The starting design is an antibody Fv set against a thioredoxin family protein from Cyanobacteriota. All structures and outcomes here are computed, so the effects on binding may be plausible but remain unmeasured predictions.

Target sequence: MENTTLIGRYAPDFELRGIDDSVHHLARYLEDLKLVGVVFMCNHCPYVGMYLERLKTIQATFQAQGFTLVGINSNDATQFPEDSFDQMKIFAAERQLNFPYLRDDTQDVARSFHAEKTPQVFLINHQSVICYGGGIDDDPQNGSTIPHRYLEDAILEILRGKAVSVTSGPAVGCSIKWRT

Starting design: VH: DVQLQESGPSLVKPSQTLSLTCSVTGDSVSEDIWSWIRKFPGNRLEYMGYVNDSGHTYYNPSLKSRISITRDTSKNQYYLDLNSVTTEDTATYYCANIDIGYWGQGTLVTVSA VL: DIVLTQSPATLSVTPGNSVSLSCRASQSIYNYLHWYQQKSHESPRLLIKYSLFRESGIPSRFRGRGRGTRFRLSINSVETEDFGMYFCQQSYNLSYTFGGGTKLEIK

Predicted complex (target, then binder):
């Protein structure tokens, strides 16, 4: 299923435990911020690993303008213990993650967003509407001087009060590891 | 269960193109990363490249002028083409989804006149 | 490319003894290091992923450790079924590479 079926709809709410041991609620983020980027991600996917510095740069660039990323790990940690909550804390510390990282143990949040890949991003405006769903850019190995910067362009357009011109860039990544 | 099966010629002449097929069951080649790896005589493994869920490819720089990896999602297959082979391309060729640890049984391809 | 250097090239051991195999990366790869076993005429078998995590069905005598640039695979009380080739593989980026392998053989 392509992410375009959710564009223009209200985002599913969620309440998830973060690596800071506190509970994070989407509605509370939207009370304070202009834009939230929900990133489905995991500890082991090479695409997440390769995109991570670009995600951290996006966070640092736009944070002062009322933006935050919120990472969500929805992988089945029974079959894939490298994605456990404790391993998420180690991952975040080692990679110096600069945005919240939450655990979706039941996978209900990933299902409600129709998330399929890691990394996969959904941009949610202050009215709780999904404005973008998809990948970060078309250049995972960062070898092009002129990539299509899907995520960054969408963030800029929304923060400038403009309509998003590309509402869905292809999400290139690993499949979410569902419970069987 | 996911299963991968290589098929293609076991003997190829120098300067020809080596073409192999990987048939996948139990999963879809339209999702995840699907790889080719080869093992040379002497037990050295070389990662050759992949095709991913968006149809994007990566090729090992040592091979990139000679290699092509493609897929056919309707047949649930993906393919290796290696151009201009020499006897140094003699190896056992594997298709694999490395990230989840599924490998084909391998097919020996000999390049000789 | 990230070079993985395995040592020793060959390791001879009497069954029942324990061994440790080494893999060194040319740059930090965090914990993105995996261990494979390959017996004659078989496909590679994933043993340990992300330095520490045994795959389902892998005996507990196989243990991995390390991060950054230095990694080890330990086999406690080697059994006759353990003889064969062992490879490390990195997934730090999509340019995957393998080590040159260690042959584990009966002494």
């Amino acid at each position: 299923m392509e992410n375009t079926t959710l564009i223009g709809r209200y985002a599913p709410d969620f309440e998830l435990r973060g690596i800071d041991d506190s509970v994070h609620h989407l509605a509370r983020y939207l009370e304070d911020l202009k834009l939230v980027g929900v990133v489905f991600m995991c500890n082991h996917c090479p695409y997440v690993g390769m995109y991570l510095e670009r995600l951290k740069t996006i966070q640092a660039t736009f944070q002062a303008q009322g933006f935050t990323l919120v990472g969500i790990n929805s992988n089945d940690a029974t079959q894939f213990p490298e994605d456990s909550f404790d391993q998420m804390k180690i991952f975040a510390a080692e990679r110096q993650l600069n945005f919240p990282y939450l655990r979706d143990d039941t996978q209900d949040v990933a299902r409600s967003f129709h998330a399929e890949k890691t990394p996969q991003v959904f941009l949610i405006n202050h009215q709780s509407v999904i404005c973008y769903g998809g990948g970060i850019d078309d250049d995972p190995q960062n070898g092009s001087t002129i990539p299509h910067r899907y995520l960054e362009d969408a963030i800029l357009e929304i923060l400038r009060g403009k309509a998003v011109s590309v509402t869905s860039g292809p999400a290139v990544g690993c499949s979410i590891k569902w419970r069987t | 269960d996911v299963q991968l099966q290589e098929s293609g010629p076991s003997l190829v002449k120098p300067s020809q193109t080596l073409s192999l097929t990987c048939s996948v069951t139990g999963d879809s080649v339209s999702e995840d990363i699907w790889s080719w790896i080869r093992k040379f005589p002497g037990n050295r493994l070389e990662y050759m490249g992949y095709v991913n869920d968006s149809g994007h490819t990566y090729y090992n720089p040592s091979l990139k002028s000679r290699i092509s990896i493609t897929r056919d999602t309707s047949k649930n297959q993906y393919y290796l083409d290696l151009n201009s082979v020499t006897t140094e391309d003699t190896a056992t060729y594997y298709c694999a989804n490395i990230d989840i640890g599924y490998w084909g049984q391998g097919t020996l391809v000999t390049v000789s006149a | 490319d990230i070079v993985l250097t395995q040592s020793p090239a060959t390791l001879s051991v009497t069954p029942g003894n324990s061994v440790s195999l080494s893999c060194r990366a040319s740059q930090s790869i965090y914990n993105y290091l995996h261990w494979y076993q390959q017996k004659s005429h078989e496909s590679p078998r994933l043993l340990i992923k992300y330095s520490l995590f045994r795959e389902s069905g892998i005996p507990s005598r196989f243990r991995g450790r390390g991060r950054g640039t230095r990694f080890r695979l330990s086999i406690n009380s080697v059994e006759t079924e353990d003889f064969g080739m062992y490879f490390c593989q990195q997934s730090y980026n999509l340019s995957y590479t393998f080590g040159g392998g260690t042959k584990l053989e009966i002494k």

Binder residues carry H: for the heavy chain or L: for the light chain, and target residues have no prefix. Numbering is sequential along each chain rather than following an antibody scheme.

On the heavy side, H:Ile33 lies against Tyr47 in a target helix, and H:Asn52 hydrogen-bonds to the same tyrosine. H:Asp32 hydrogen-bonds to Ser175, while H:Asp53 forms a salt bridge with Lys117.

On the light side, L:Tyr32, L:Tyr50 and L:Phe53 cover a patch that includes the loop residues Asn43, His44, Pro81 and Glu82. L:Tyr30 rests on helical Glu94 and Arg95, and L:Leu94 lies against Pro46, Tyr47, Met50 and Gln141. The framework adds salt bridges from L:Lys49 to Glu82 and from L:Arg67 to Glu94. Each step mutates the incumbent, meaning the best design so far.

## Step 1: H:52, H:58 and L:95

This step puts aspartate in place of H:Asn52, phenylalanine in place of H:Tyr58 and proline in place of L:Ser95. The asparagine, in CDR-H2, hydrogen-bonds to Tyr47, and the other two only graze Gln141.

The design ranks far higher and becomes the incumbent, carrying all three mutations forward. H:Asp52 keeps the hydrogen bond, H:Phe58 still brushes Gln141, and L:Pro95 has no lasting contact. Elsewhere, H:Tyr50 gains a hydrogen bond to Tyr47, H:Ile33 meets Pro46 and H:Asp32 pairs with Lys177, while the light chain loses some contact with His44 and Met50. A carboxylate may accept the Tyr47 hydrogen bond better, and proline may stiffen CDR-L3, but no single mutation can be credited.

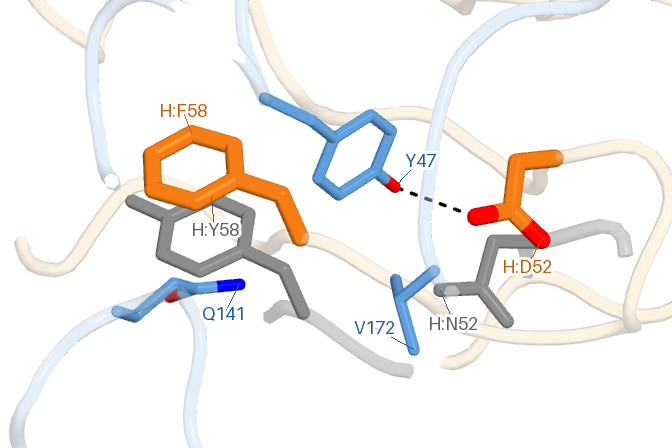
Aspartate in place of H:Asn52 and phenylalanine in place of H:Tyr58, with old side chains gray, new ones orange, and the target's Tyr47, Gln141 and Val172 blue. Here and below, any dashes link polar atoms that lie close in one sampled model; the text counts only contacts that most of the models share.

## Step 2: L:32, L:53 and L:92

The mutations are threonine in place of L:Tyr32, tyrosine in place of L:Phe53 and tryptophan in place of L:Tyr92. L:Tyr32 hydrogen-bonds to the Asn43 backbone, L:Phe53 lies against Pro81, Glu82 and Gln87, and L:Tyr92 just reaches Arg95.

The variant comes out far behind in the prediction and is dropped. It has no reliable placement on the target, so no new contacts can be read. Threonine may be too short to reach Asn43, though either larger ring could also be responsible.

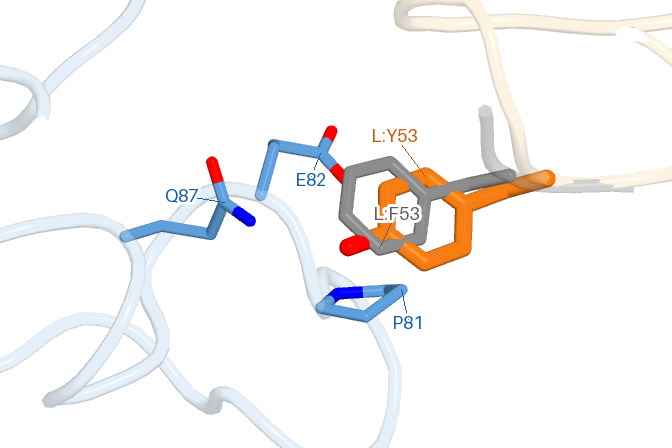
Tyrosine in place of L:Phe53, with the target's Pro81, Glu82 and Gln87.

## Step 3: L:94

Aspartate goes in place of L:Leu94 in CDR-L3. In the incumbent, this leucine makes only glancing contact with Met50.

The modelled interface deteriorates sharply, and the leucine stays. No dependable bound arrangement emerges. So light a contact hardly explains the loss, but a charge beside the nonpolar Met50 could be costly to strip of water.

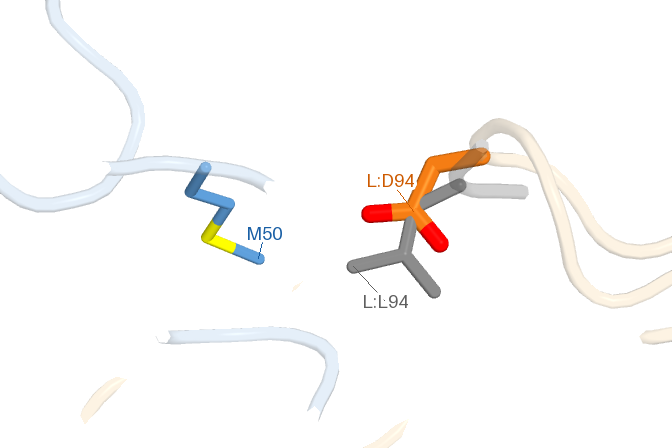
Aspartate in place of L:Leu94, with the target's Met50.

## Step 4: L:92

Serine goes in place of L:Tyr92, a CDR-L3 residue that skims Arg95.

The ranking is essentially unchanged, and the incumbent stands. The serine makes no persistent contact with the target, which suggests that the ring's brush with Arg95 is worth little.

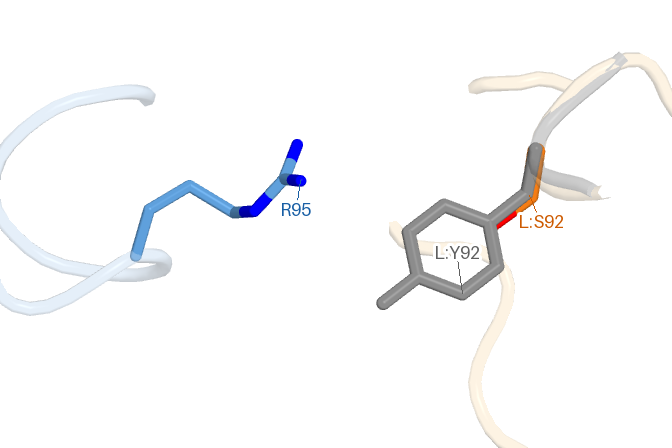
Serine in place of L:Tyr92, with the target's Arg95.

## Step 5: H:32

The mutation is tyrosine in place of H:Asp32, the CDR-H1 residue that forms a salt bridge with Lys177.

The modelled interaction is about as strong as before, so the aspartate is retained. The tyrosine rests against Lys177, while the H:Thr57 backbone loses a hydrogen bond to Gln141 and L:Arg67 no longer packs against Glu94. Lysine offers a hydrocarbon stem as well as a charged tip, so ring packing may roughly compensate for the salt bridge.

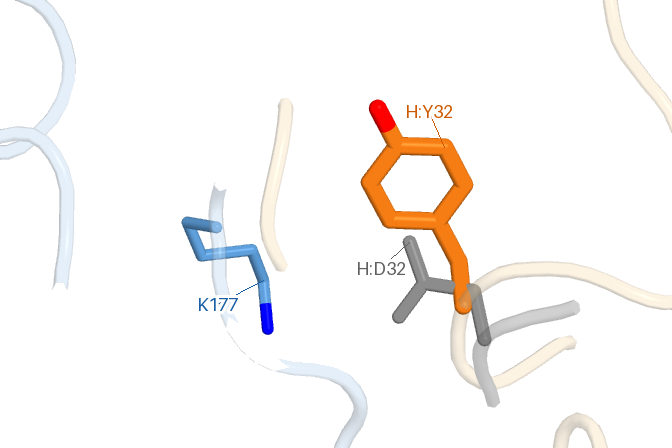
Tyrosine in place of H:Asp32, with the target's Lys177.

## Step 6: H:50, L:30 and L:53

This variant has arginine in place of H:Tyr50, serine in place of L:Tyr30 and arginine in place of L:Phe53. H:Tyr50 both packs against Tyr47 and hydrogen-bonds to it. L:Tyr30 covers Glu94 and Arg95, and L:Phe53 covers Pro81, Glu82 and Gln87.

It is expected to be a much weaker binder and is set aside. Its position on the target is too uncertain to describe. Removing aromatic rings from separate patches probably costs a good deal of packing, but this step cannot apportion the loss.

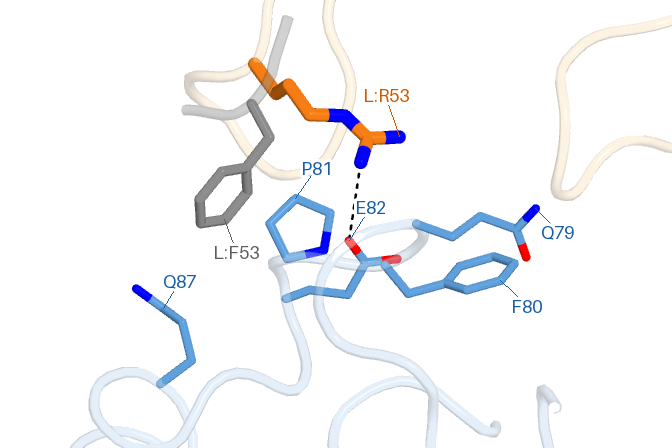
Arginine in place of L:Phe53, with the target's Gln79, Phe80, Pro81, Glu82 and Gln87.

## Step 7: H:50

Arginine in place of H:Tyr50 is now tried alone, changing the CDR-H2 ring that lies against Tyr47 and hydrogen-bonds to it.

The design ranks far lower, and the tyrosine stays. Again the complex has no trustworthy arrangement. A flexible, charged chain is probably a poor substitute for a ring beside the largely nonpolar Pro46, Tyr47 and Met50. This mutation would suffice to explain step 6, leaving the effects of its light-chain mutations unresolved.

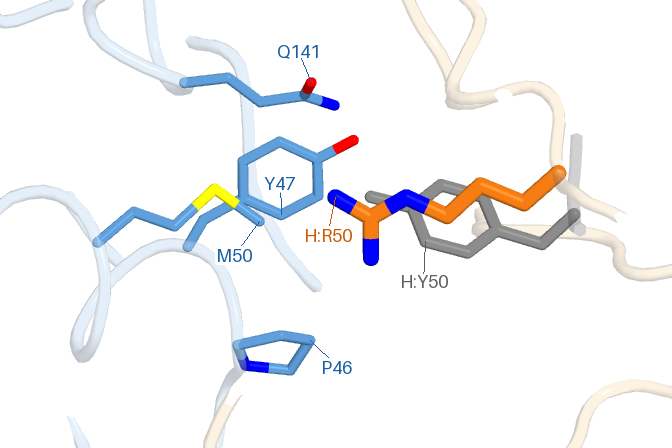
Arginine in place of H:Tyr50, with the target's Pro46, Tyr47, Met50 and Gln141.

## Step 8: H:99

Glutamate goes in place of H:Asp99, a CDR-H3 residue with no consistent target contact.

The modelled interaction gets stronger, and this design takes over as the incumbent. H:Glu99 packs against Pro46, although H:Asp53 gives up a hydrogen bond to Ser175. The extra methylene appears to bring the side chain within reach of the target while preserving its charge.

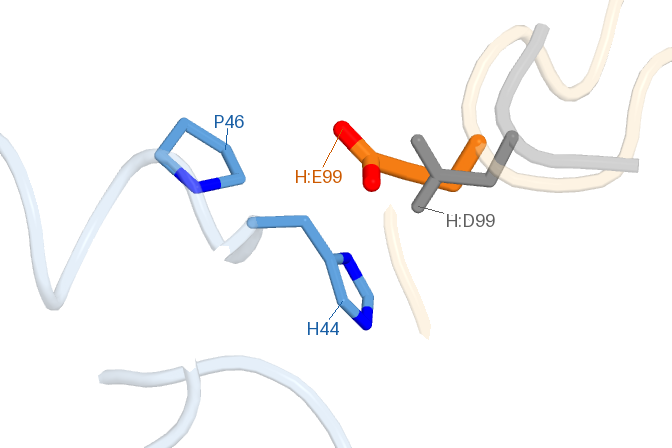
Glutamate in place of H:Asp99, with the target's His44 and Pro46.

## Step 9: L:30

Arginine goes in place of L:Tyr30, the CDR-L1 ring lying across Glu94 and Arg95.

The prediction puts this variant far behind, and it is discarded. The arginine still packs against Glu94, but brings its positive charge close to Arg95. L:Lys49 also loses a hydrogen bond to the Gln79 backbone. Repulsion is a likely cause, since a neutral ring can cover both of these oppositely charged neighbours without opposing either.

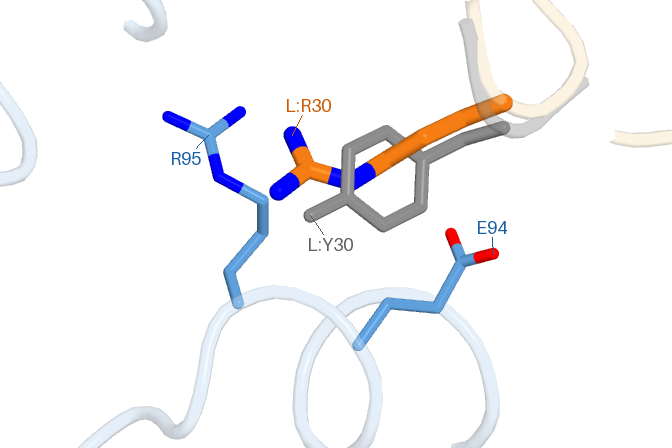
Arginine in place of L:Tyr30, with the target's Glu94 and Arg95.

## Step 10: L:50

The mutation is isoleucine in place of L:Tyr50, which sits in CDR-L2 against His44 and Glu82.

The modelled interaction gets much weaker, leaving the incumbent in place. Isoleucine touches Glu82 but not His44, and the bond from L:Lys49 to Gln79 is lost. A short, branched side chain seems unable to span the surface that the flat ring covers.

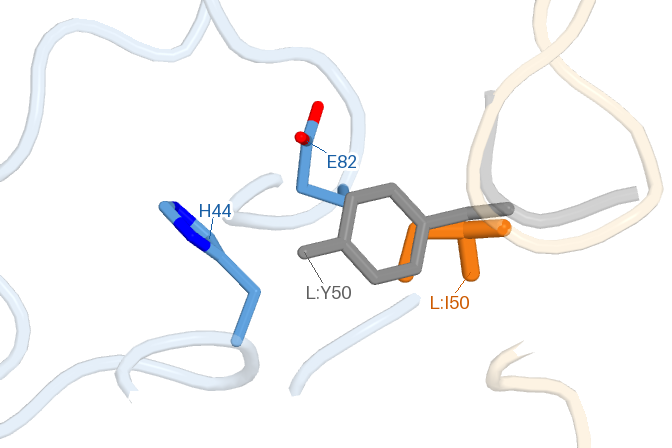
Isoleucine in place of L:Tyr50, with the target's His44 and Glu82.

## Step 11: H:53

Threonine goes in place of H:Asp53, the CDR-H2 salt-bridge partner of Lys117.

This design ranks far below the incumbent and is not kept. The threonine hydrogen-bonds to the Gly173 backbone and the H:Glu31 backbone gains a bond to Ser175, but the salt bridge and the link from L:Lys49 to Gln79 are gone. Neutral hydrogen bonds apparently do not make up for the charge pairing with Lys117.

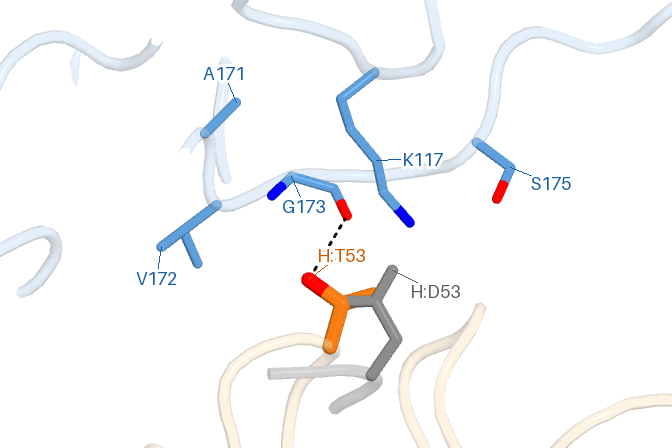
Threonine in place of H:Asp53, with the target's Lys117, Ala171, Val172, Gly173 and Ser175.

## Step 12: L:50

Here asparagine goes in place of L:Tyr50, the ring against His44 and Glu82.

The modelled interface deteriorates greatly, so the tyrosine remains. Like isoleucine, asparagine keeps Glu82 and misses His44, and L:Lys49 again lets go of Gln79. Since polar and nonpolar replacements fare alike, size and shape probably matter more than polarity.

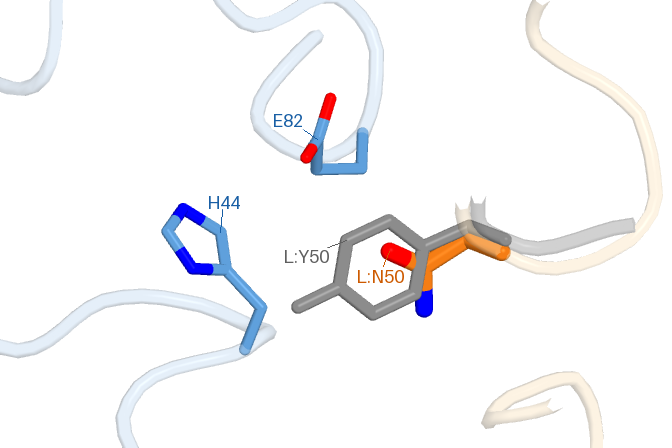
Asparagine in place of L:Tyr50, with the target's His44 and Glu82.

## Step 13: H:52, H:99 and L:53

This step puts tryptophan in place of H:Asp52, valine in place of H:Glu99 and serine in place of L:Phe53. The aspartate touches and hydrogen-bonds to Tyr47, the glutamate meets Pro46, and the phenylalanine lies on Pro81, Glu82 and Gln87.

A much weaker binder is expected, and none of the mutations is kept. The prediction finds no convincing way to seat it. Tryptophan may crowd Tyr47, while valine and serine may fall short of their partners, but these effects cannot be separated.

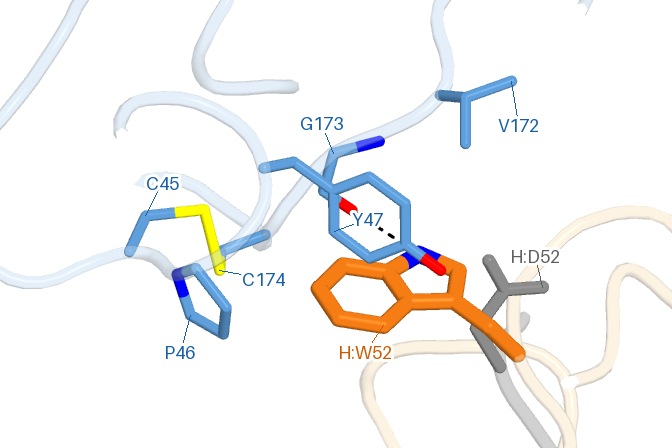
Tryptophan in place of H:Asp52, with the target's Cys45, Pro46, Tyr47, Val172, Gly173 and Cys174.

## Step 14: L:50

Leucine goes in place of L:Tyr50, again changing the residue that spans His44 and Glu82.

The variant comes out far behind in the prediction, and the incumbent holds. Leucine reaches only Glu82. L:Lys49 loses its Gln79 bond and its packing on Glu82, and L:Tyr30 slips off Arg95. Every replacement tried here loses His44, pointing to a need for the tyrosine's broad ring. The Gln79 bond is less informative, because it also disappears in steps 9 and 11.

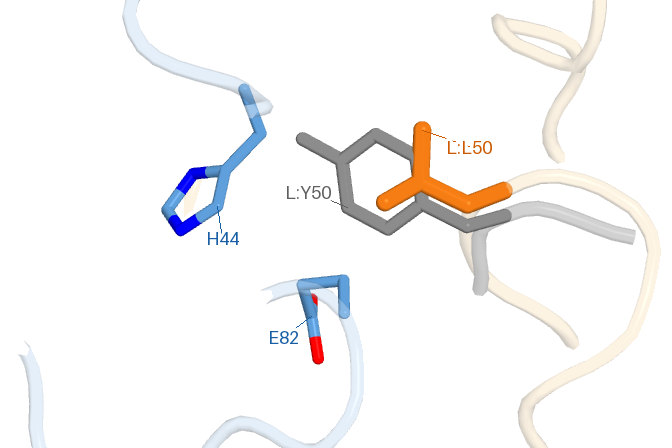
Leucine in place of L:Tyr50, with the target's His44 and Glu82.

## Step 15: H:34

The mutation is leucine in place of H:Trp34, a CDR-H1 residue with no regular contact with the target.

The design ranks higher and becomes the incumbent. The leucine has no steady contact either, so the contacts do not explain the gain. A smaller side chain might let neighbouring H:Asp32 and H:Ile33 settle differently, but that is conjecture.

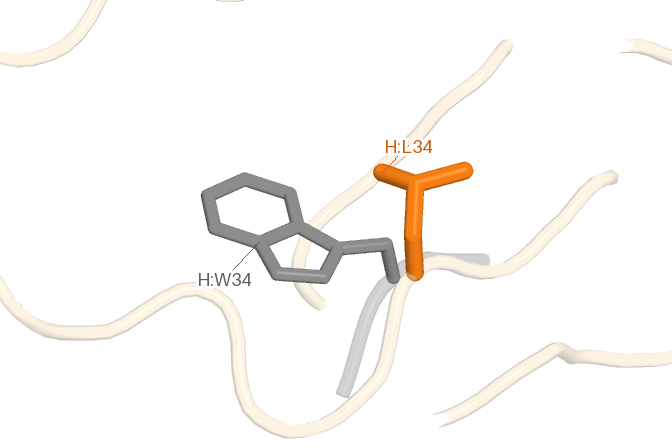
Leucine in place of H:Trp34, with no target residue near enough to be drawn.

## Step 16: H:54

Aspartate goes in place of H:Ser54, which lightly touches Ala171 from CDR-H2.

The prediction leaves the two designs about level, and the serine stays. H:Asp54 forms a salt bridge with Lys117. That lysine already pairs with H:Asp32 and H:Asp53 in the incumbent, so another acid may add little.

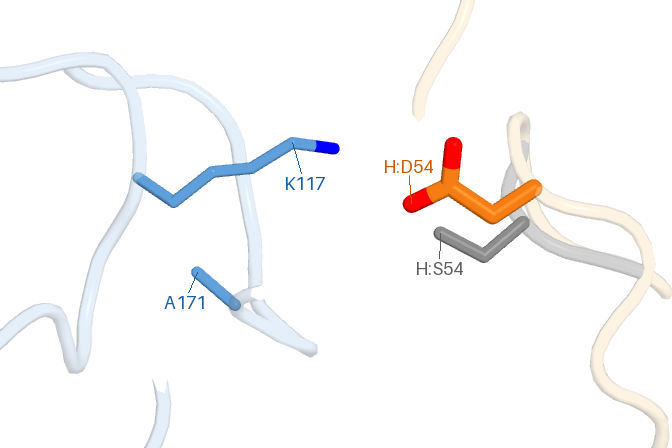
Aspartate in place of H:Ser54, with the target's Lys117 and Ala171.

## The resulting design

The best design is the one from step 15. It carries H:Leu34, H:Asp52, H:Phe58, H:Glu99 and L:Pro95, ranks far higher than the start, and has a confidently predicted interface. In this complex H:Glu99 forms a salt bridge with Lys177, instead of the Pro46 contact seen in step 8.

Final design: VH: DVQLQESGPSLVKPSQTLSLTCSVTGDSVSEDILSWIRKFPGNRLEYMGYVDDSGHTFYNPSLKSRISITRDTSKNQYYLDLNSVTTEDTATYYCANIEIGYWGQGTLVTVSA VL: DIVLTQSPATLSVTPGNSVSLSCRASQSIYNYLHWYQQKSHESPRLLIKYSLFRESGIPSRFRGRGRGTRFRLSINSVETEDFGMYFCQQSYNLPYTFGGGTKLEIK

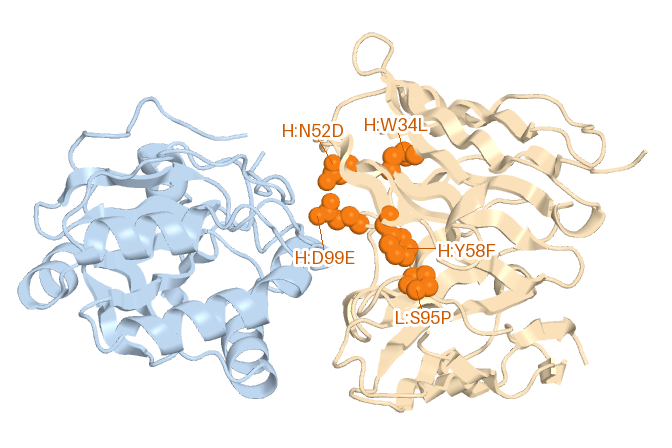
The whole final complex, with the target pale blue, the binder pale orange and the side chains that differ from the start as orange spheres.

## What this target wants

The predictions favor aromatic rings at the main packing sites: H:Tyr50 against Tyr47, L:Tyr50 across His44 and Glu82, and L:Tyr30 over Glu94 and Arg95. H:Asp52 also hydrogen-bonds to Tyr47, and L:Tyr32 and L:Phe53 extend the light-chain patch, though none of these three was tested alone.

They also favor acids facing the target's lysines, especially H:Asp53 at Lys117, and the longer glutamate at H:99 near Pro46 and Lys177. The framework salt bridges to Glu82 and Glu94 persist but were never mutated. Away from the target, leucine is preferred to tryptophan at H:34. Tyrosine at H:32, serine at L:92 and aspartate at H:54 make little predicted difference.

The changes to avoid, by these predictions, are arginine at H:50 or L:30, aspartate at L:94 beside Met50, a smaller non-aromatic side chain at L:50, and loss of the negative charge at H:53.